# A minibinder on the helices of a MarR family regulator

The starting design is a 70-residue helical minibinder that lays its second and third helices against a MarR family transcriptional regulator from Aquimarina. All structures and binding effects described here come from computation, not measurement, and may be mistaken.

Target sequence: MNVTKKPIDLNAHALSWIGKIHYDFGFLVQKAFSDNGLDLSKEQWSVLKRLHVNDGQSQNDLAFITHRDKASMTRLVNTMESKDLVIRKNDENDKRINRIFLTDFGKQVIQKVQPIMYDLIPAVQESLSEEEIENLIQTLKKVKAKIAEMADE

Starting binder sequence: RSEFEAAREALRGSNNPALSRYFDALYDRYEALLERYEESGGNSRRIEIDLFFVRFDMEEAMDDFESRRQ

Predicted starting complex, target first:
Amino acid sequence: MNVTKKPIDLNAHALSWIGKIHYDFGFLVQKAFSDNGLDLSKEQWSVLKRLHVNDGQSQNDLAFITHRDKASMTRLVNTMESKDLVIRKNDENDKRINRIFLTDFGKQVIQKVQPIMYDLIPAVQESLSEEEIENLIQTLKKVKAKIAEMADE
Amino acid sequence: RSEFEAAREALRGSNNPALSRYFDALYDRYEALLERYEESGGNSRRIEIDLFFVRFDMEEAMDDFESRRQ
């Protein structure tokens, strides 16, 4: 018997489960870093992986790409610099631009994290059959497409 | 290859220079990694890992571009 107030049944909504999975995977990533002796947040990793692709990006570009405001990115970069993961330099041609570069230690951290994530990401779906994975992906794509359609209205 | 090339041109034609610069870097890295992977005979775990993330990141950037359109 329901002995509590009538619930809003969010468990019947796919977005509730997508949010739970996203949140839980974030904790799994943090645990994987900690278990491997890495003093690294997933937010710091998000910056490192972008610099791995394009070292010396401007701080403003990094903020935009990671969906962070400028103040939030400044605080994140300050922390990463204090951990010797990155260094900040003014652009040679425009002193208003801060460019962010990997240190040697930052590069070493990337080399440790990439195989961890490469193993972790597929492991999340190991209990699913190929059919379950295919059906899940197609269903998620339908949800994504509907959201995109609504955003374009 | 052609899907990513079309995305690269769409991004370059957009008013989103930060994402366009990032995708250009991804695309160049992807092309370089593919060449190195073929030269290795498909036998480099390091290149496989790099390719996995570059492809993942390219798809993510394409989705981000679609979300920010308009």

The binder's second helix and the loop before it cover the target's Arg50, His52, Val53, Asp61, Phe64 and Ile65. On the third helix, binder Ile49, Phe52 and Phe53 meet a target patch running from Gln114 to Ile121, while acidic side chains pair with the target's Lys49 and Lys144.

Each mutant is built from the working design, the best so far, and compared with it.

## Around target His52

What happens when binder Arg29 goes to Met, Asp63 to Asn and Arg68 to Met? Predicted affinity holds about level, so the starting design stays. The methionines still lie against the target, at His52 and Val53 and at Phe64 respectively, but the arginines' hydrogen bonds are gone, as is Asp63's salt bridge to target Lys144. These polar links may contribute little, although the substitutions could offset one another.

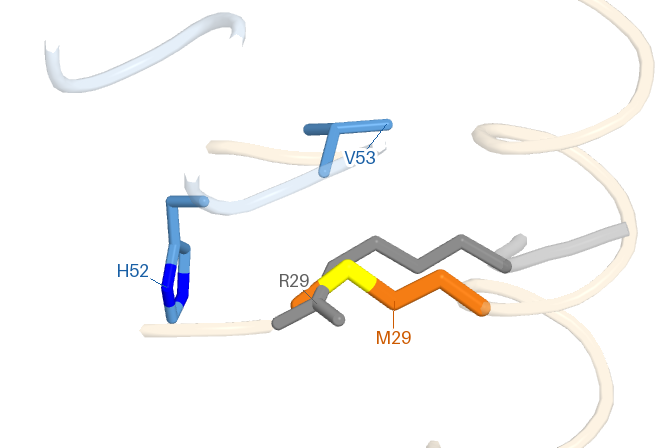
Binder Arg29 to Met beside target His52 and Val53, with the old side chain in gray, the new one in orange and target residues in blue. Throughout, dashed lines are the polar contacts of just the one model drawn; the text counts only contacts that most of the models share.

How does binder Asp50 to Glu fare? It is predicted to boost binding, and it enters the working design. Glutamate keeps the hydrogen bond to target His52 and also rests against that residue, while binder Arg29 gains a hydrogen bond to the His52 backbone. The extra methylene probably lets the acid reach its partner with a closer fit.

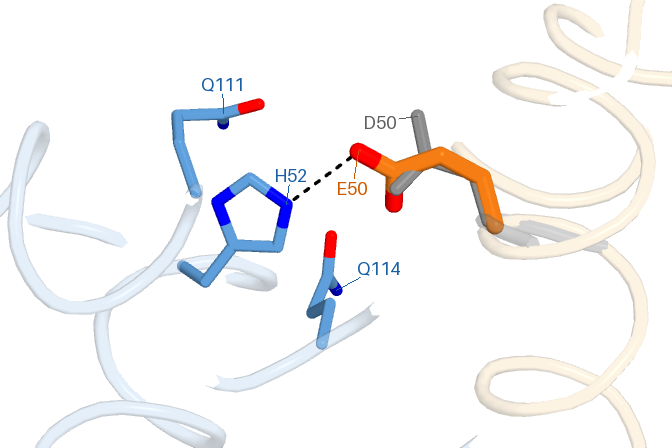
Binder Asp50 to Glu near target His52, Gln111 and Gln114.

## Between target Lys49 and Tyr118

What about binder Arg45 to Gln, Phe52 to Met and Asp63 to Gln? Predicted affinity falls sharply. Gln45 gives up the salt bridge to target Asp119 and only grazes Pro122. Met52 still touches target Ile121 but leaves Tyr118, and Gln63 merely brushes Lys144. Binder Arg29 also slips off target His52. Since the Lys144 bridge was lost earlier without evident cost, the other substitutions are likelier culprits.

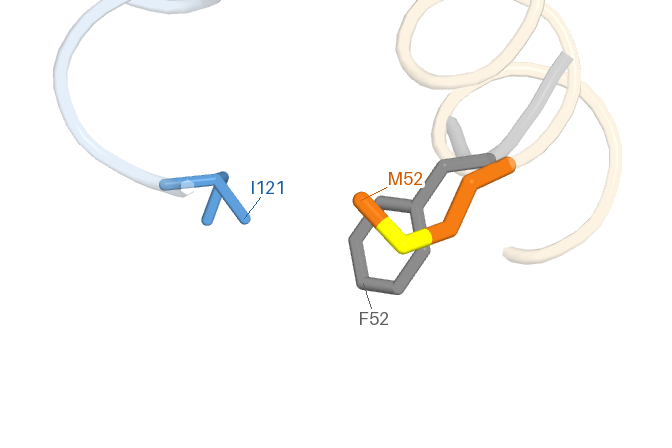
Binder Phe52 to Met beside target Ile121, with the old binder overlaid on the new pose.

Now suppose binder Phe53 goes to Lys, Asp57 to Glu and Asp64 to Glu? The mutant is a much poorer predicted binder, with no reliable placement on the target. Phe53 lay against target Gln114, Met117 and Tyr118, while Asp57 paired with Lys49 and Asp64 with His67. Both acids keep their charge, so suspicion falls on the lysine, which brings a positive charge to a largely nonpolar patch near target Lys49.

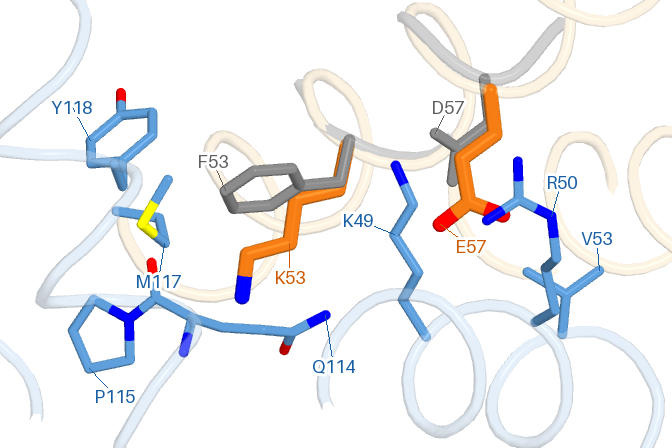
Binder Phe53 to Lys and Asp57 to Glu, overlaid on the earlier pose near target Lys49, Gln114, Met117 and Tyr118.

What do binder Arg29 to Tyr, Phe53 to Leu and Asp57 to Leu do together? Predicted affinity rises, and all three carry forward. Tyr29 retains a hydrogen bond to target His52 and contact with Val53. Leu53 leaves target Met117 and Tyr118 to sit against Lys49 and Gln114, and Leu57 trades a salt bridge for nonpolar contact with Lys49 and Val53. Binder Glu50 gains a hydrogen bond to target Gln114, and binder Ser67 to Lys144.

A lysine has a long hydrocarbon stem, and covering it may be worth more here than pairing with its charge. No single substitution can take the credit, though.

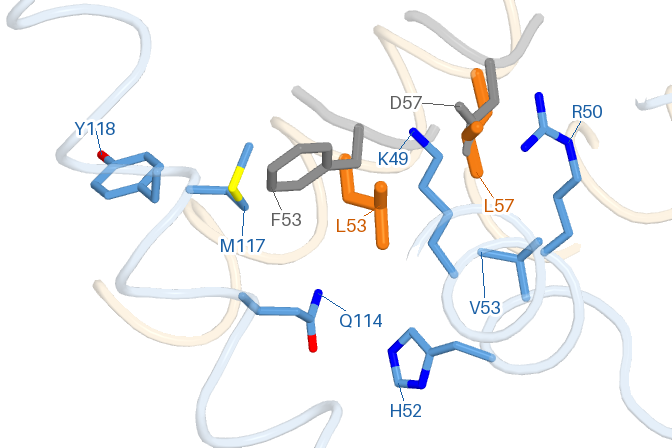
Binder Phe53 to Leu and Asp57 to Leu among target Lys49, Val53, Gln114 and Tyr118.

And binder Ala18 to Val, Phe52 to Arg and Leu57 to Phe? The predicted effect is strongly negative, and the binding mode becomes uncertain. Ala18 touched target Phe64, and Phe52 rested on Tyr118, Ile121 and Pro122, a nonpolar surface ill suited to arginine's charge. A rigid ring may also crowd the space Leu57 filled beside target Lys49 and Val53.

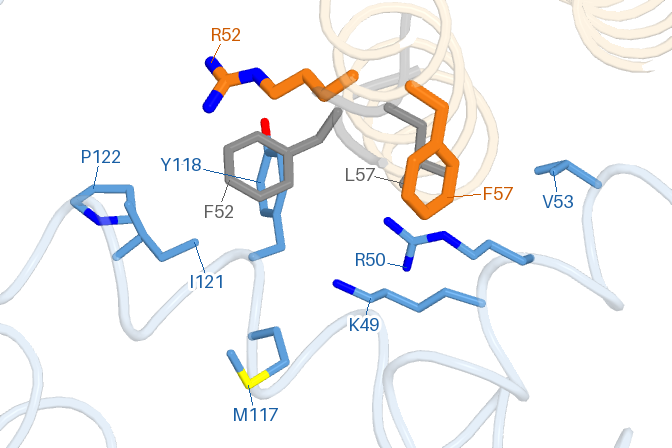
Binder Leu57 to Phe and Phe52 to Arg with target Lys49, Val53, Tyr118 and Ile121.

## Beside target Phe64

What does binder Ala18 to Val do alone? Predicted affinity is essentially unchanged, and the working design keeps alanine. Valine adds target Asp61 and Ile65 to the existing Phe64 contact, yet touching more brings no clear gain. Its neutrality points to Arg52, Phe57 or both as the trouble in the previous mutant.

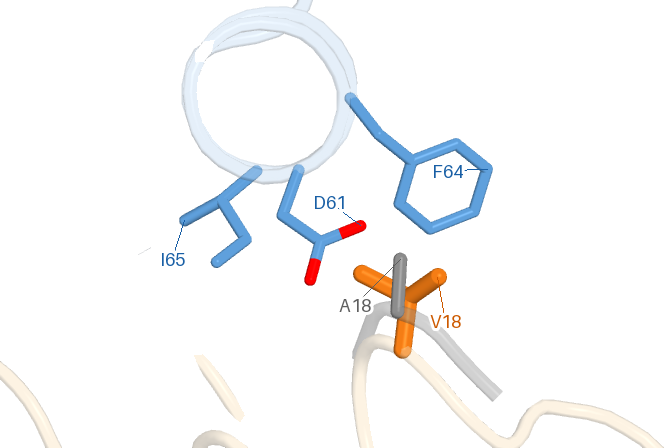
Binder Ala18 to Val beside target Asp61, Phe64 and Ile65.

## Along the binder's third helix

How do binder Glu48 to Arg, Glu50 to Val and Gln70 to Glu play out? They are predicted to diminish binding greatly, leaving no dependable model of the complex. Glu48 only skimmed target Tyr118 and Gln70 had no lasting partner, whereas Glu50 hydrogen-bonded to His52 and Gln114. Valine's side chain cannot make such bonds, which makes it the leading suspect.

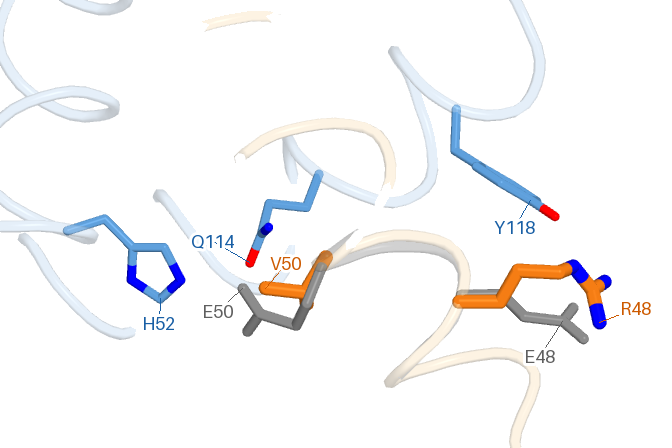
Binder Glu50 to Val and Glu48 to Arg, overlaid on the earlier pose with target His52, Gln114 and Tyr118.

What follows from binder Glu50 to Gln, Phe56 to Pro and Ser67 to Val? Predicted affinity drops steeply, and the binder finds no convincing position. Glutamine removes the charge facing target His52, and valine lacks the hydroxyl Ser67 offered to Lys144. Phe56 had little contact with the target, but a mid-helix proline tends to disrupt the backbone. Any of these could contribute.

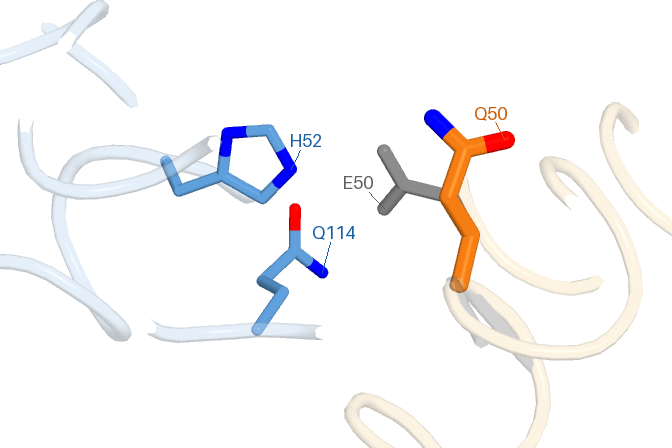
Binder Glu50 to Gln, overlaid on the earlier pose beside target His52 and Gln114.

Where do binder Phe52 to Glu, Leu57 to Gln and Arg69 to Lys lead? To a far poorer predicted binder, whose placement is unresolved. Arg69 had no persistent target contact. The other substitutions put polar groups where hydrophobic ones covered the target's Tyr118 patch and Lys49 stem, plausibly sacrificing nonpolar contact at both sites.

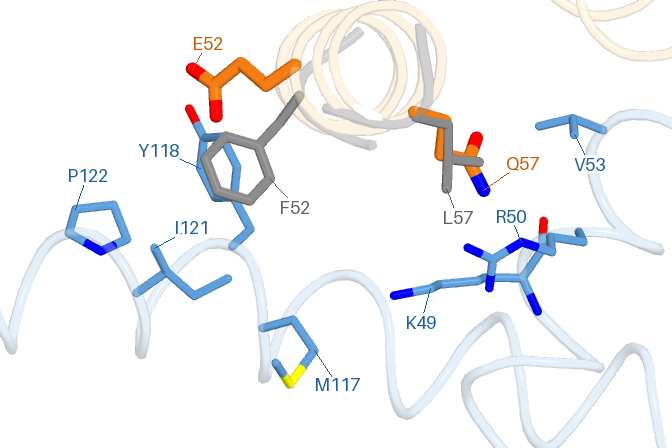
Binder Phe52 to Glu and Leu57 to Gln, overlaid on the earlier pose with target Lys49, Val53, Tyr118 and Ile121.

What if only binder Glu60 changes, to Gln? The predicted effect is severely negative, with no trustworthy bound arrangement. Glu60, which began paired with target Lys49, forms a salt bridge with Arg50 in the working design. Glutamine is nearly the same shape but neutral, so the charge itself appears to matter beside this basic stretch of the target.

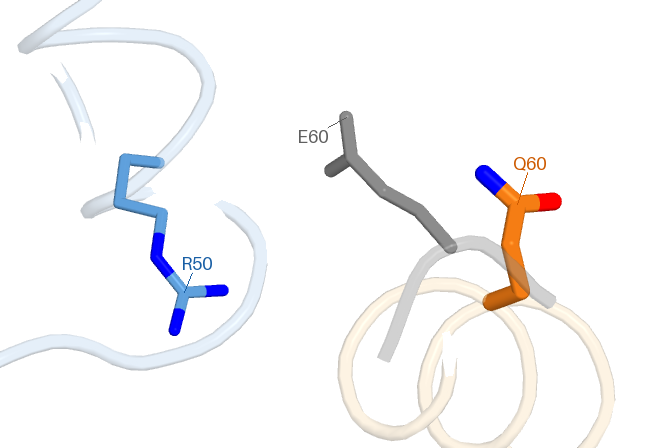
Binder Glu60 to Gln beside target Arg50.

How about binder Ala18 to Leu, Glu50 to Gly and Asp64 to Glu? Predicted affinity falls a long way, and the complex cannot be modelled with confidence. Glycine removes the side chain linking target His52 and Gln114 and can destabilize a helix. The larger Leu18 near target Phe64 and the longer Glu64 near His67 may add to the cost.

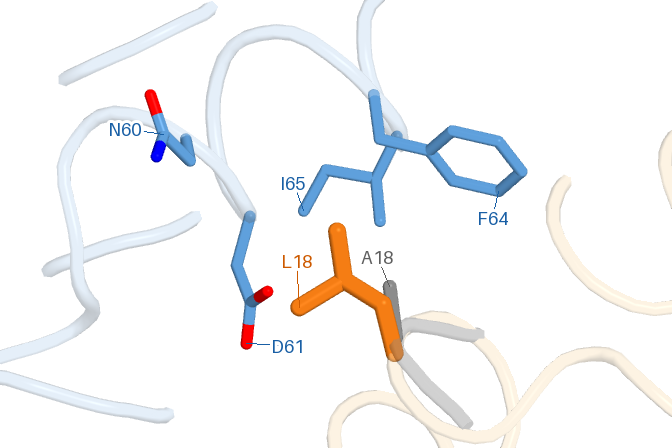
Binder Ala18 to Leu, overlaid on the earlier pose near target Asp61, Phe64 and Ile65.

What is the effect of binder Glu50 to Trp by itself? It is predicted to diminish binding drastically, and no credible pose emerges. Tryptophan offers ample surface but cannot accept hydrogen bonds as the carboxylate did beside target His52 and Gln114. It may also be too bulky for the site.

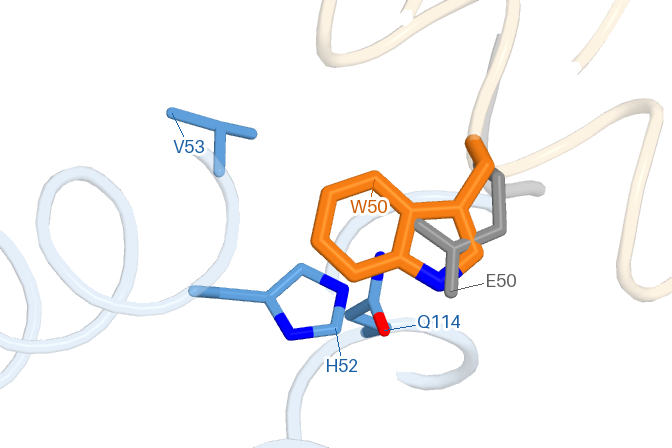
Binder Glu50 to Trp, overlaid on the earlier pose with target His52, Val53 and Gln114.

What comes of binder Leu26 to Phe, Leu57 to Ala and Asp63 to Glu? This is a much poorer predicted binder. Phe26 touches target Val53 as leucine did, and Glu63 still touches Lys144, though without the salt bridge. Ala57 no longer reaches target Lys49 or Val53, and binder Leu53 also leaves Lys49. New contacts, including binder Tyr22 with target Arg50, do not make up the difference. Uncovering the lysine stem is a plausible cause, but it is not isolated.

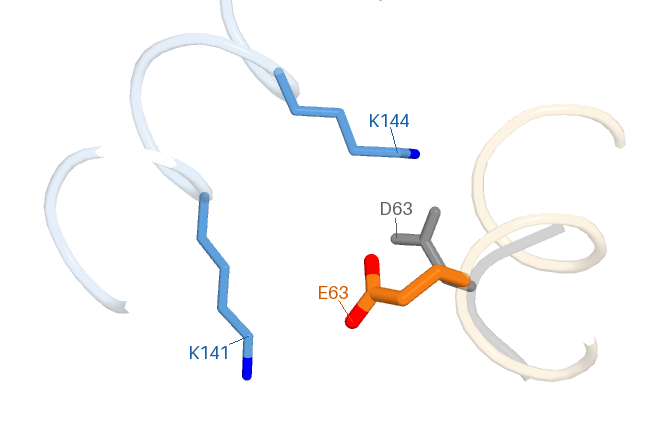
Binder Asp63 to Glu near target Lys141 and Lys144.

Consider binder Tyr29 to Met, Glu50 to Asp and Leu53 to Phe: what happens? Predicted affinity falls, and the working design stands. Met29 touches target His52 without a hydrogen bond, and Asp50 bonds to His52 but not Gln114. Phe53 returns to target Met117 and Tyr118, while binder Leu57 loses Lys49 and Val53. The result fits the earlier gain from Glu50 and suggests the two leucines work as a pair.

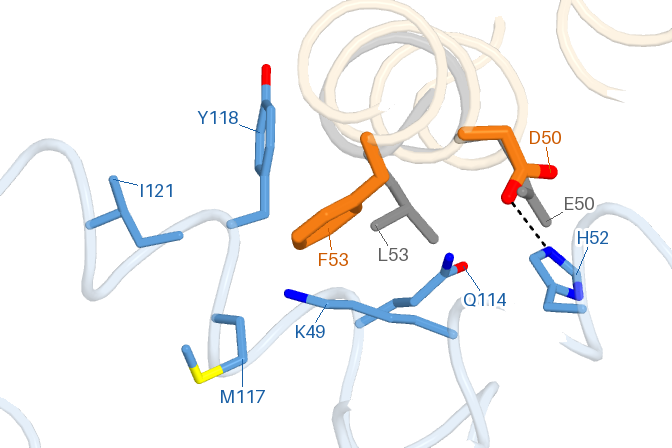
Binder Leu53 to Phe and Glu50 to Asp among target Lys49, His52, Gln114 and Tyr118.

What about binder Ala18 to Met, Glu50 to His and Leu53 to Tyr? The predicted effect is heavily negative, and where the binder sits is unclear. Histidine can hydrogen-bond but lacks the negative charge that faced target His52. Tyrosine adds bulk where Leu53 met target Lys49 and Gln114, as methionine does near Phe64. Their separate effects cannot be told apart.

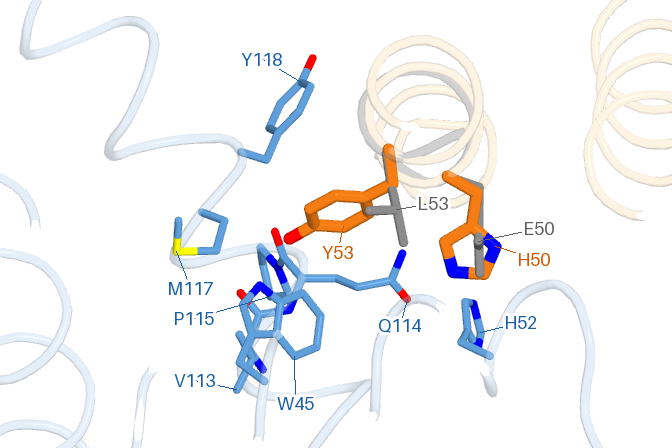
Binder Leu53 to Tyr and Glu50 to His, overlaid on the earlier pose with target His52, Gln114, Met117 and Tyr118.

## Around target Arg50 and His52

How do binder Phe4 to Tyr, Asn16 to Leu and Tyr22 to Glu perform? They are predicted to boost binding, and all join the working design. Position 4 makes no steady target contact before or after. Leu16 gives target Phe64 a more hydrophobic neighbor than asparagine. Glu22 keeps contact with target Ile65 and forms a salt bridge with Arg50, which tyrosine only leaned against, while binder Leu57 shifts from Val53 to Arg50. The charge pair and the leucine are both plausible sources of the gain.

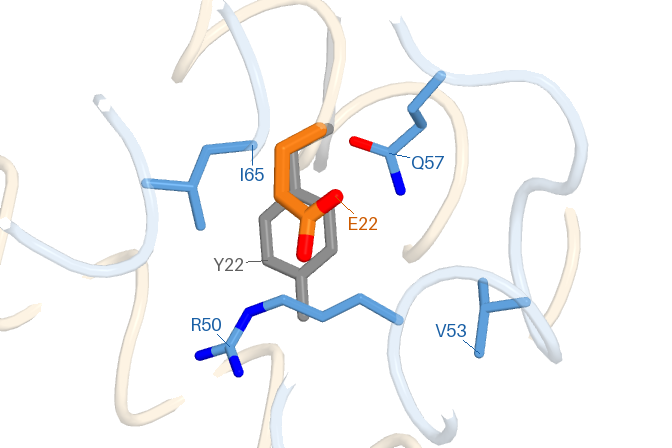
Binder Tyr22 to Glu with target Arg50, Val53, Gln57 and Ile65.

What happens with binder Ala18 to Arg, Arg46 to Phe and Glu50 to Lys? Predicted affinity plunges, and no bound position is well supported. Lysine reverses the charge facing target His52, phenylalanine cannot replace Arg46's hydrogen bond to Gln111, and arginine is far larger than the alanine beside Asp61 and Phe64. The reversal fits the pattern at binder position 50, though it may not act alone.

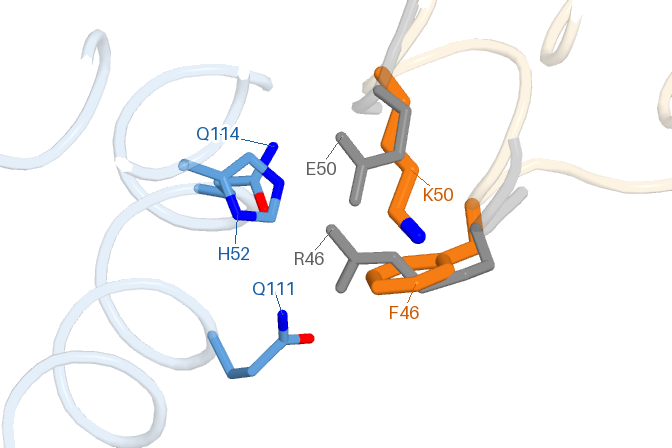
Binder Glu50 to Lys and Arg46 to Phe, overlaid on the earlier pose with target His52, Gln111 and Gln114.

And binder Glu50 to Gln, with nothing else changed? The mutant is a far poorer predicted binder, again without a reliable pose. Glutamine matches glutamate's reach and could in principle hydrogen-bond to target His52 and Gln114, so the carboxylate seems to be what counts. Its loss might have been enough to explain the earlier mutant that also carried Pro56.

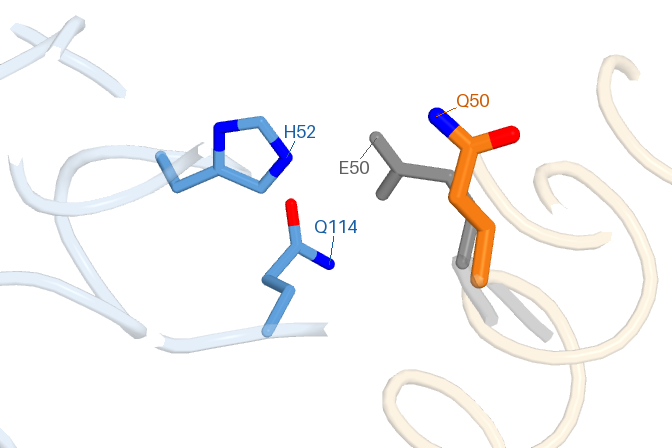
Binder Glu50 to Gln, overlaid on the earlier pose near target His52 and Gln114.

## The whole interface

The best design carries Phe4 to Tyr, Asn16 to Leu, Tyr22 to Glu, Arg29 to Tyr, Asp50 to Glu, Phe53 to Leu and Asp57 to Leu. It is a far better predicted binder than the starting design, and its interface is modelled with confidence.

Final binder sequence: RSEYEAAREALRGSNLPALSREFDALYDYYEALLERYEESGGNSRRIEIELFLVRFLMEEAMDDFESRRQ

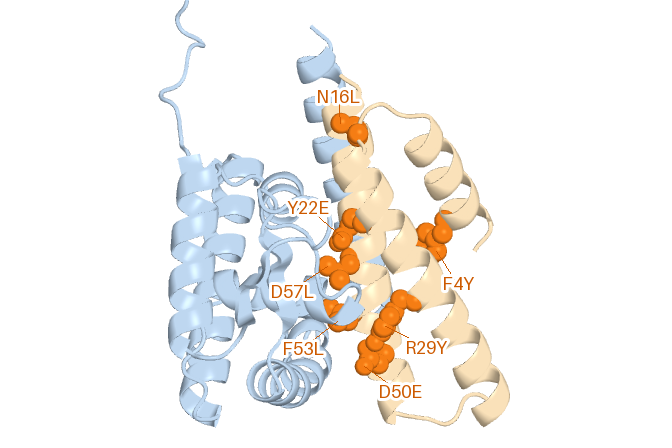
The final complex, with the target in pale blue, the binder in pale orange and side chains that differ from the start as orange spheres.

The predictions most clearly favor two acids on the binder: Glu50 against the target's His52 and Gln114, and Glu60 against its Arg50. Even glutamine is a poor substitute at either position, and aspartate at 50 is tolerated but predicted to bind less well.

Evidence from combined substitutions favors binder Phe52 on the target's Tyr118, Ile121 and Pro122, and leucines at binder positions 53 and 57 along target Lys49. On the same footing, it supports binder Glu22 at target Arg50, Leu16 at Phe64 and Tyr29 at His52. Binder position 18 accepts alanine or valine.

The predictions argue against neutralizing binder Glu50 or Glu60, placing a charge at 52 or a lysine at 53, and replacing Leu57 with something much smaller or bulkier. Overall, they favor well-placed carboxylates around a snug hydrophobic core.